The starting design is a nanobody set against a DUF503 domain-containing protein from an Acidobacteriota bacterium, covering a strand of the target and the helix beside it.

Target sequence: MPIVFCSLELHLPHSHSLKEKRSVLRKVVDRLRSRFNFSVSEIEHQELWQRARVGAVALGPTRIVLEGLSAKFIRESERILGGDLLRYDVDIFEYE

Starting nanobody: QWQLVESGGGLVQAGGSLRLSCTASGFTVSAAAVGWYRQTAGNEREWVAFISLSGITSYADSVKGRFTISRDNAKNTVYLQMNSLKPEDTAVYYCAATSPTRRGPSWGQGTPVTVSS

The two are predicted to dock like this:
């Protein structure tokens, strides 16, 4: 059973408090959740005003399906975030 | 088998420039996102620069405005142009590639850079 994990590192240059960060991040996370059937959560940098690390995970019937889905997820993340998407990583693995 | 080889490191005076190369074999660099990282003794690797699948670039605050990442698909190589080098840039530099089609990032062996004051 294949699983995909995506990790997104974000810069939030216009956030000047944890409250502002939470507001901006919630909009990004909700937008990704609404477009993709991924479980999406902030996984690191919770205490930083201008950084977030977002994890996203999905199941699929085959590796080929997940490769297509992750490519679309990453492309949409790049479109939404532009230069605020500092880096990302993608891992597709089999759960046996 | 994916492999990455870094080159172009060396000894340089503060204020100088170097261009690092990350040459890929076993895959095409246009099918991967590539990052540069650096490491000093006793510390974890620090992210430096990244070029996405679509060609969007990003940089750590400590190098922004001084370093430029680029990709040459014809040579299957990603470059890191390092200008206005400072002693604090002294480290072993690594490139890493990731893609939707493989598990985890693949690392190169590293190329040492020393910036003397």
């Amino acid at each position: 059973m294949p699983i995909v994990f995506c990790s997104l590192e974000l810069h939030l240059p216009h956030s000047h408090s944890l409250k502002e960060k939470r507001s901006v991040l919630r909009k990004v996370v909700d937008r990704l959740r609404s477009r993709f059937n991924f479980s999406v959560s902030e996984i690191e940098h919770q205490e930083l005003w201008q950084r977030a690390r977002v994890g996203a995970v999905a199941l699929g019937p085959t590796r080929i399906v997940l490769e297509g889905l992750s490519a679309k997820f990453i492309r949409e993340s790049e479109r939404i975030l532009g230069g605020d998407l500092l880096r990302y990583d993608v891992d597709i693995f089999e759960y046996e | 088998q994916w492999q990455l080889v870094e080159s172009g490191g060396g000894l340089v005076q503060a204020g100088g420039s170097l261009r690092l190369s990350c040459t890929a074999s076993g895959f095409t660099v246009s099918a991967a996102a590539v990052g540069w990282y650096r490491q000093t003794a006793g510390n974890e690797r620090e992210w430096v620069a990244f070029i996405s699948l679509s060609g969007i670039t990003s940089y750590a605050d400590s190098v922004k405005g001084r370093f430029t990442i680029s990709r040459d698909n014809a040579k299957n190589t990603v470059y890191l142009q390092m200008n206005s080098l400072k002693p604090e840039d002294t480290a072993v530099y690594y490139c890493a590639a990731t893609s939707p089609t493989r598990r985890g990032p693949s690392w190169g062996q590293g190329t040492p850079v020393t910036v003397s004051s």

Numbering runs sequentially along each chain, not by an antibody scheme, and every mutation is in the binder. Its Ala33 in CDR1, framework Trp47 and Phe50 in CDR2 lie along target strand residues Leu86 to Tyr88. CDR2 also hydrogen-bonds to target Glu78 on the helix, while CDR3 spans helix and strand, its Arg103 forming a salt bridge with target Asp91. All structures here are computed, and every verdict on binding is a prediction drawn from those models, not a measurement.

Binder Ser52 hydrogen-bonds to target Glu78 and rests against target Tyr88, while binder Ile56 meets target Gly82. What follows from mutating Ser52 to Gln and Ile56 to Asn?

Predicted affinity rises, and this design becomes the current lead. Gln52 lies against target Glu78 and hydrogen-bonds to the target backbone at Gly82 and Leu85, while Asn56 only grazes that loop. The backbone of binder Leu53 switches its hydrogen bond from target Tyr88 to Glu78. Glutamine's longer reach may help, though neither mutation is tested alone.

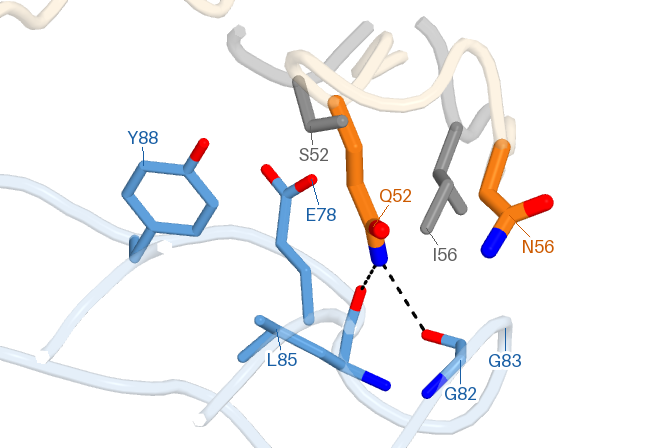
Ser52 to Gln and Ile56 to Asn, with old side chains gray, new ones orange, and target Glu78, Gly82, Leu85 and Tyr88 blue. Only one of the repeated predictions is pictured each time, with dashes for its possible hydrogen bonds; the discussion ignores those that don't recur across predictions.

Binder Gln52 now holds the target loop, and binder Thr101 touches target Glu67. How does a design with Gln52 to Trp and Thr101 to His fare?

It ranks far lower, and its placement on the target is uncertain. Tryptophan is bulky and lacks glutamine's amide, so it may disrupt the loop contacts, but histidine could contribute too.

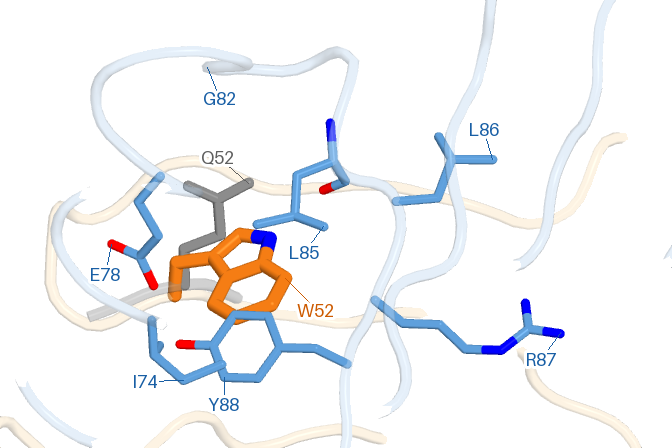
Gln52 to Trp, overlaid on the earlier pose near target Glu78, Gly82 and Leu85.

On the target helix, Ala71 meets binder Pro100 and Glu67 meets binder Thr101. What is the effect of Pro100 to Ala with Thr101 to Ser?

Predicted binding is sharply reduced, and no reliable complex emerges. Both side chains shrink, and losing proline's ring probably loosens CDR3.

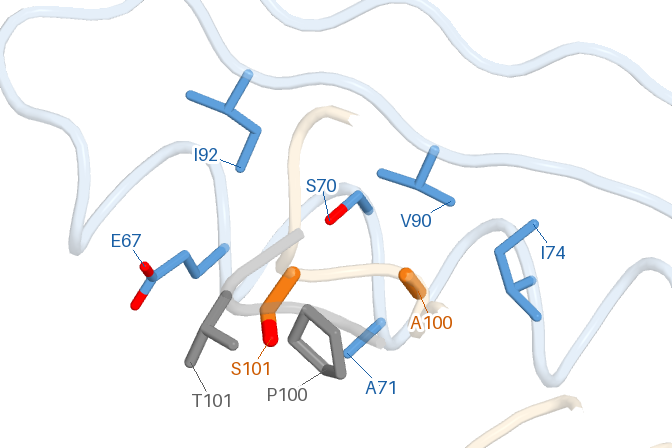
Pro100 to Ala and Thr101 to Ser, overlaid on the earlier pose beside target Glu67 and Ala71.

Binder Ala33 and Thr98 both touch target Tyr88, and the threonine hydrogen-bonds to target Asp89 and the Val90 backbone. What happens with Ala33 to Ser and Thr98 to Ser?

The design ranks far higher and becomes the current lead, carrying Gln52 and Asn56 with it. Ser33 hydrogen-bonds to target Glu78 and Tyr88, linking helix and strand, while Ser98 bonds with that same tyrosine. The pose shifts: binder Tyr37 gains a hydrogen bond to the target Leu86 backbone, binder Gln52 trades the backbone of target Leu85 for that of Glu78, and binder Arg103 regains its salt bridge to target Asp91. Binder Trp47 leaves target Arg87, and binder Ser54 loses a bond to target Glu78. An added hydroxyl and a removed methyl plausibly let the surfaces settle together, though their shares cannot be separated.

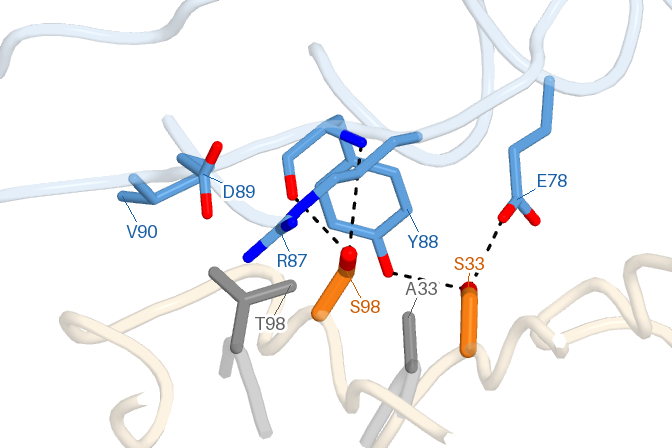
Ala33 to Ser and Thr98 to Ser, with target Glu78, Tyr88, Asp89 and Val90.

Binder Ser33 links target Glu78 and Tyr88, while binder Pro100 now contacts target Ser70, Ala71 and Ile74. Where do Ser33 to Trp and Pro100 to Phe leave the design?

It ranks far below the current lead, without a dependable pose. Large rings probably crowd sites where compact residues sit close to the target.

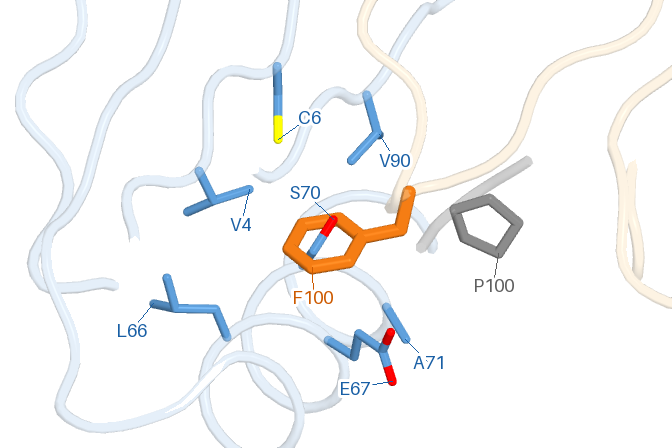
Pro100 to Phe, superimposed on the earlier pose near target Glu67, Ser70 and Ala71.

What about Ser33 to Gly and Phe50 to Leu, given that the serine bonds to target Glu78 and Tyr88 and the phenylalanine covers target Leu86 to Tyr88?

Predicted affinity falls steeply, and the binder's position is unresolved. Glycine has no hydroxyl and leucine no flat ring, so either change could weaken the hold around target Tyr88.

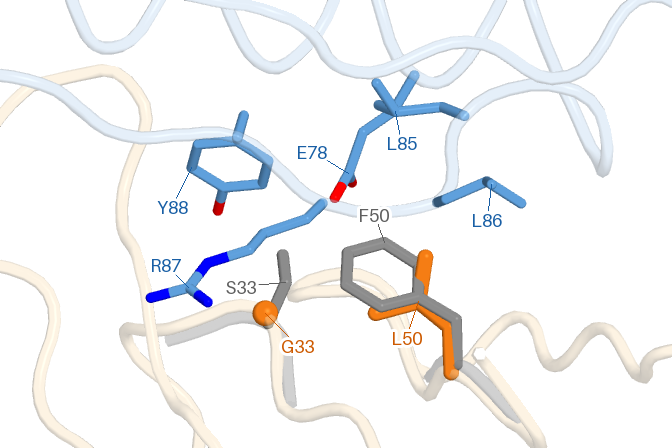
Ser33 to Gly and Phe50 to Leu, set on the earlier pose by target Glu78, Arg87 and Tyr88.

Binder Leu53 leans on target Arg75 and Glu78, and binder Ser58 on target Gly83. What comes of Leu53 to Arg with Ser58 to Gly?

Predicted binding is greatly reduced, leaving no trustworthy contacts to inspect. The new arginine might be repelled by target Arg75, and glycine might make CDR2 more flexible.

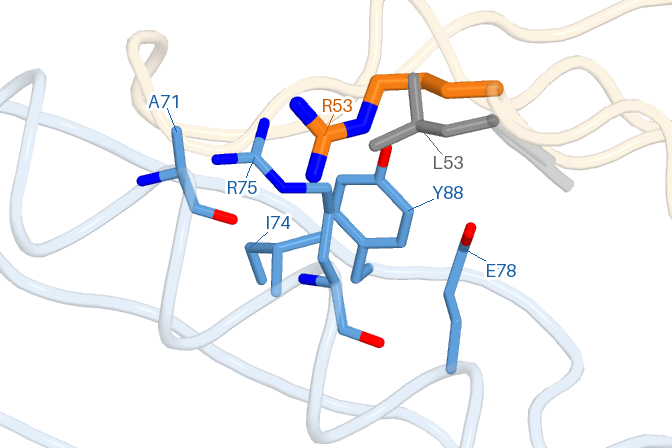
Leu53 to Arg, overlaid on the earlier pose beside target Arg75 and Glu78.

Binder Gln52 bonds to the target backbone at Glu78 and Gly82, whereas binder Asn56 has no lasting partner. How do Gln52 to Thr and Asn56 to Val compare?

This design ranks far lower. Thr52 still touches target Glu78 but makes neither hydrogen bond, and Val56 finds no consistent contact. Threonine is probably too short to reach those backbone groups.

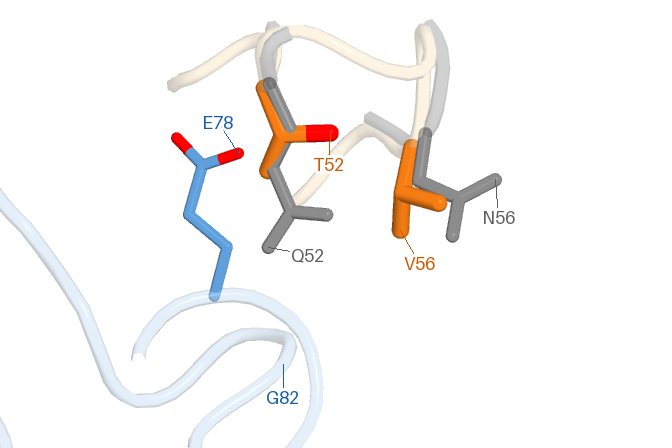
Gln52 to Thr and Asn56 to Val, with target Glu78 and Gly82.

Suppose the mutations are Gln52 to His, at that same backbone-binding position, and Arg102 to Ile, where the arginine only brushes target Val90. What results?

Predicted affinity drops a long way, with no clear docking arrangement. Histidine can form hydrogen bonds, but its rigid ring may not place them as glutamine does.

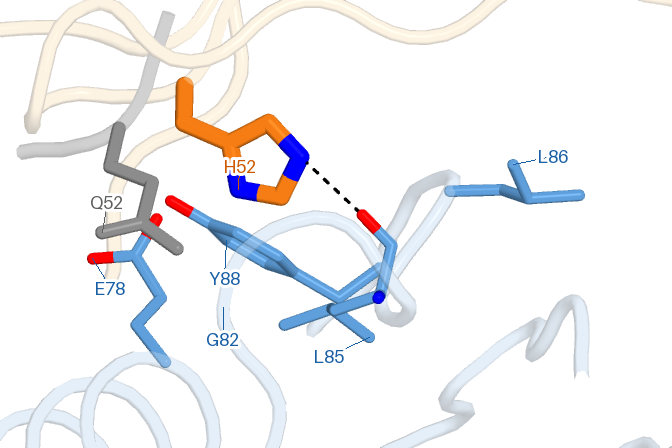
Gln52 to His, with target Glu78, Gly82 and Leu85.

Binder Leu53 lies on the target helix, and binder Ser98 bonds to target Tyr88. What do Leu53 to Val and Ser98 to Asn do?

They greatly reduce predicted binding, and the modelled pose is unreliable. Valine may fall short of the helix, while asparagine may be too large so near the strand.

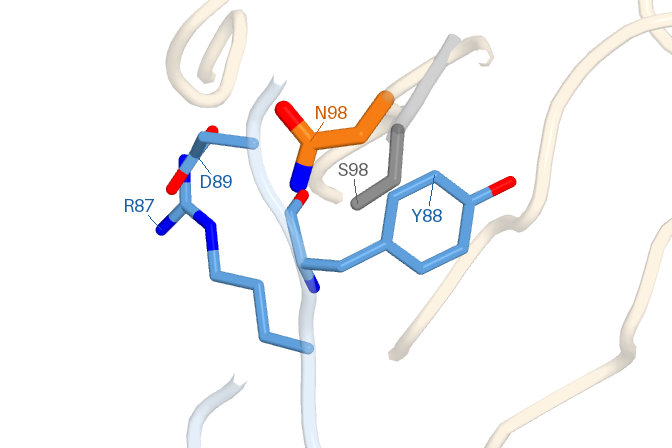
Ser98 to Asn, placed on the earlier pose by target Arg87, Tyr88 and Asp89.

With binder Leu53 against target Arg75 and Glu78, and binder Ala96 just skimming target Arg87, how do Leu53 to Ile and Ala96 to Leu rank?

The pair ranks far lower and yields no convincing complex. Isoleucine branches closer to the backbone than leucine, which could spoil the fit, but added bulk at binder position 96 is an equally possible cause.

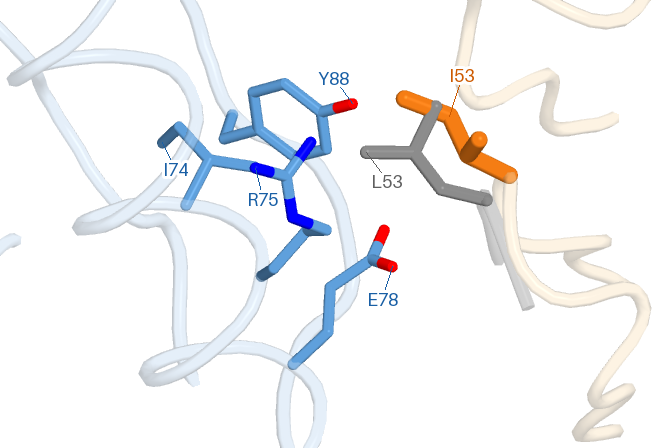
Leu53 to Ile, superimposed on the earlier pose near target Arg75 and Glu78.

Binder Leu53 and Pro100 both rest on the target helix. What is predicted for Leu53 to Lys with Pro100 to Glu?

Predicted affinity falls sharply, and the interface cannot be placed with confidence. Lysine would bring positive charge near target Arg75, and glutamate would put a charge against nonpolar target Ala71 and Ile74, both likely costs.

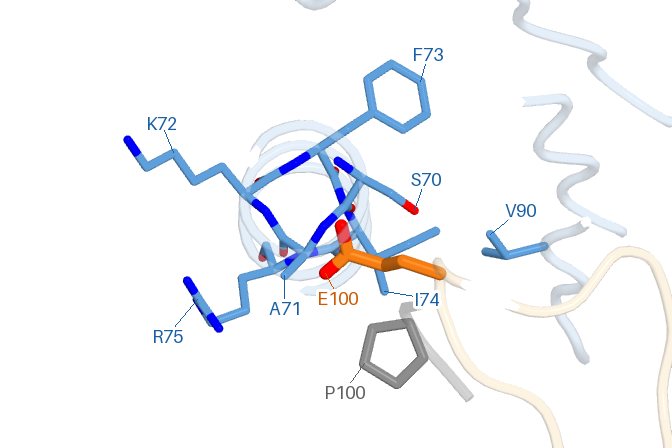
Pro100 to Glu, overlaid on the earlier pose by target Ser70, Ala71 and Ile74.

Consider Leu53 to Asn, at the contact with target Arg75 and Glu78, and Arg102 to Ile, at the faint contact with target Val90. How does this design do?

It ranks well below the current lead, a large loss with no settled pose. Asparagine may be too polar to replace leucine's packing, although Ile102 has now appeared in two poorly ranked designs and could itself matter.

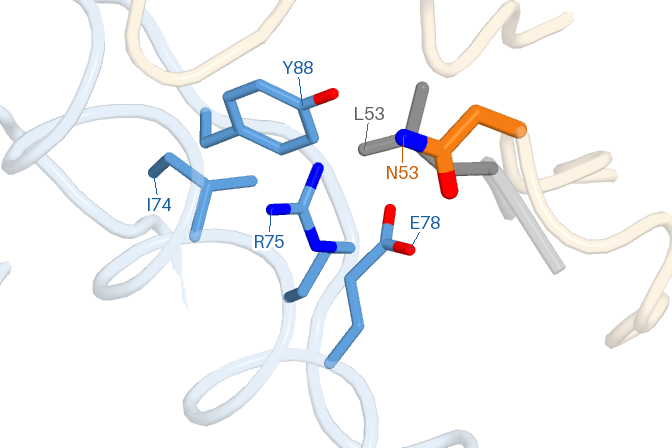
Leu53 to Asn, set on the earlier pose near target Arg75 and Glu78.

What if the two helix contacts change by Leu53 to Tyr and Pro100 to Leu?

Predicted binding is much reduced, and the geometry is doubtful. Both replacements offer hydrophobic surface, which suggests that shape, and perhaps proline's stiffness, matter as well.

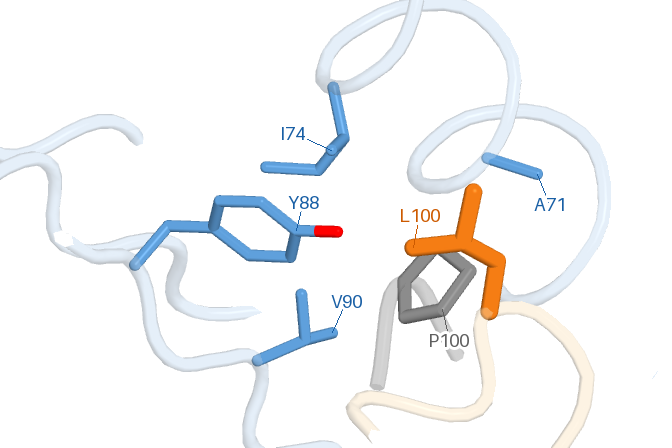
Pro100 to Leu, with target Ala71, Ile74, Tyr88 and Val90.

Binder Ser98 hydrogen-bonds to target Tyr88, and binder Ser99 lightly touches target Tyr88 and Val90. What follows from Ser98 to Ile and Ser99 to Leu?

The design ranks far lower, with no credible placement. Two larger, greasy side chains may hold CDR3 too far from the strand for hydrogen bonding.

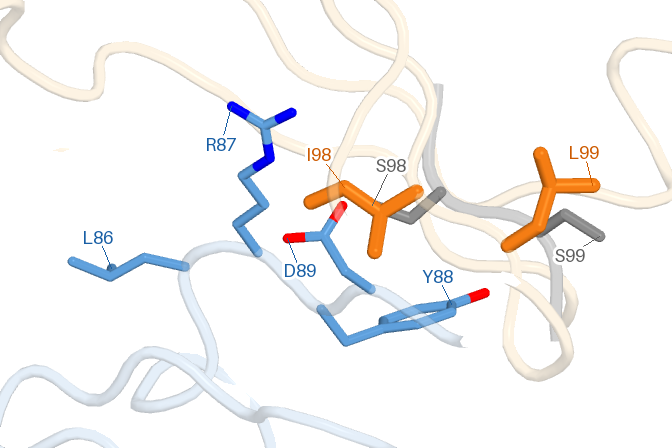
Ser98 to Ile and Ser99 to Leu, overlaid on the earlier pose along target Leu86 to Asp89.

Binder Ser33 bonds to target Glu78 and Tyr88, while binder Arg103 pairs with target Asp91 and the Val90 backbone. How do Ser33 to Phe and Arg103 to Phe fare?

Predicted affinity falls heavily, and the models give no firm pose. Phenylalanine can supply neither the hydroxyl's bonds nor the salt bridge, so either loss could be responsible.

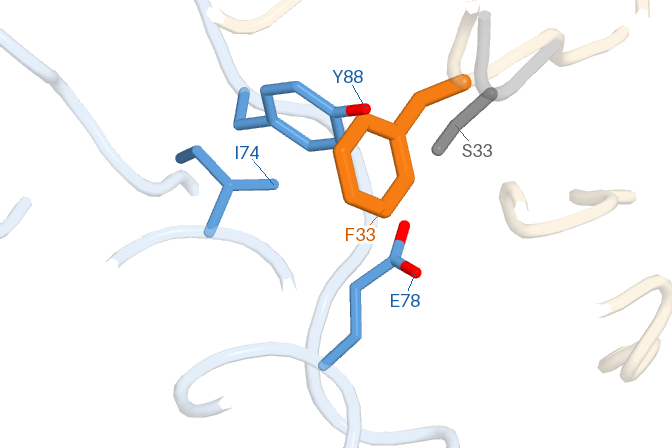
Ser33 to Phe, placed on the earlier pose near target Ile74, Glu78 and Tyr88.

Binder Ser33 and Leu53 both contact target Glu78. What happens with Ser33 to Ala, its starting residue, plus Leu53 to Ile?

Predicted binding is strongly reduced, and the arrangement is uncertain. This fits a role for the serine hydroxyl without proving it, since Ile53 also appears in another poorly ranked design.

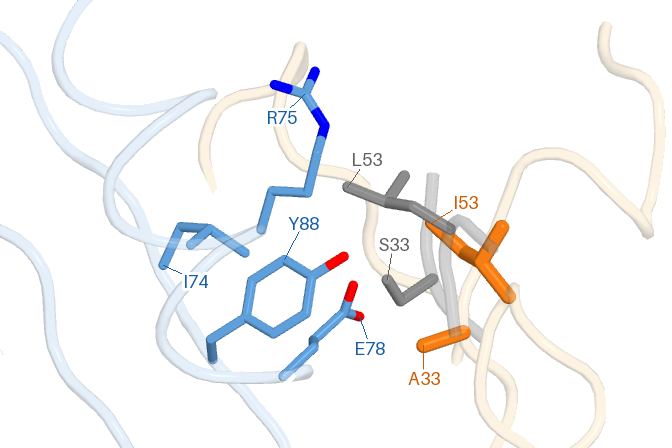
Ser33 to Ala and Leu53 to Ile, with target Arg75, Glu78 and Tyr88.

Binder Gln52 reaches the target backbone at Glu78 and Gly82, and binder Arg102 grazes target Val90. What is the effect of Gln52 to Asn with Arg102 to Leu?

The design ranks far lower and lacks a reliable pose. Asparagine keeps the amide but is one carbon shorter, again suggesting that reach matters. The arginine's slight contact does not explain any part its loss plays.

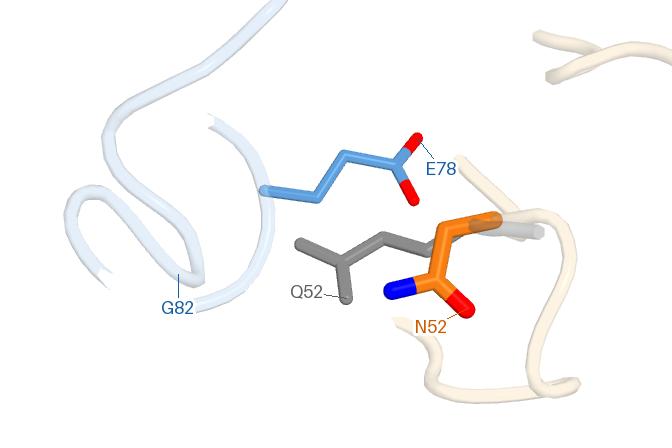
Gln52 to Asn, superimposed on the earlier pose beside target Glu78 and Gly82.

The best design overall carries Ala33 to Ser, Ser52 to Gln, Ile56 to Asn and Thr98 to Ser. It ranks far higher than the start, and its interface is predicted with moderate confidence.

Final sequence: QWQLVESGGGLVQAGGSLRLSCTASGFTVSAASVGWYRQTAGNEREWVAFIQLSGNTSYADSVKGRFTISRDNAKNTVYLQMNSLKPEDTAVYYCAASSPTRRGPSWGQGTPVTVSS

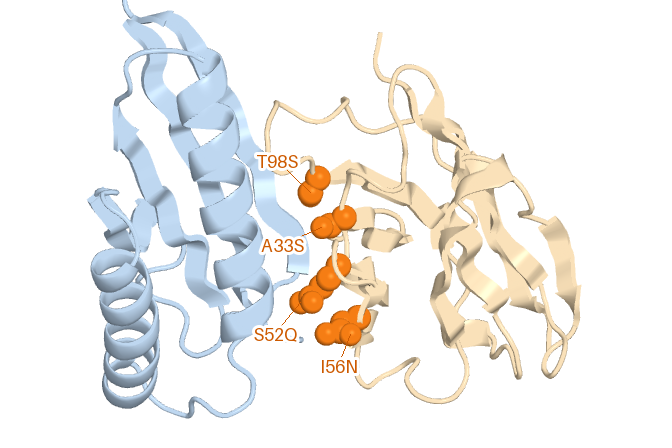
The whole final complex, with the target pale blue, the binder pale orange and side chains that differ from the start as orange spheres.

Against this target, the predictions favor a binder that engages helix residue Glu78 and strand residue Tyr88 together. That means small hydroxyl side chains at binder positions 33 and 98, and a glutamine at 52 long enough to reach the target backbone. Around them, the favored design keeps aromatic Phe50 over the target strand, Leu53 and Pro100 against the helix, and positively charged Arg103 opposite target Asp91, with framework Tyr37, Trp47 and Trp107 supporting the contact at target Leu86 and Arg87.

The predictions disfavor bulk at binder positions 33 and 98, shorter or ring-bearing side chains at 52, and every tested replacement of binder Leu53, Pro100 or Arg102, even conservative ones at 53. Because all mutations come in pairs, these preferences for single positions remain inferences.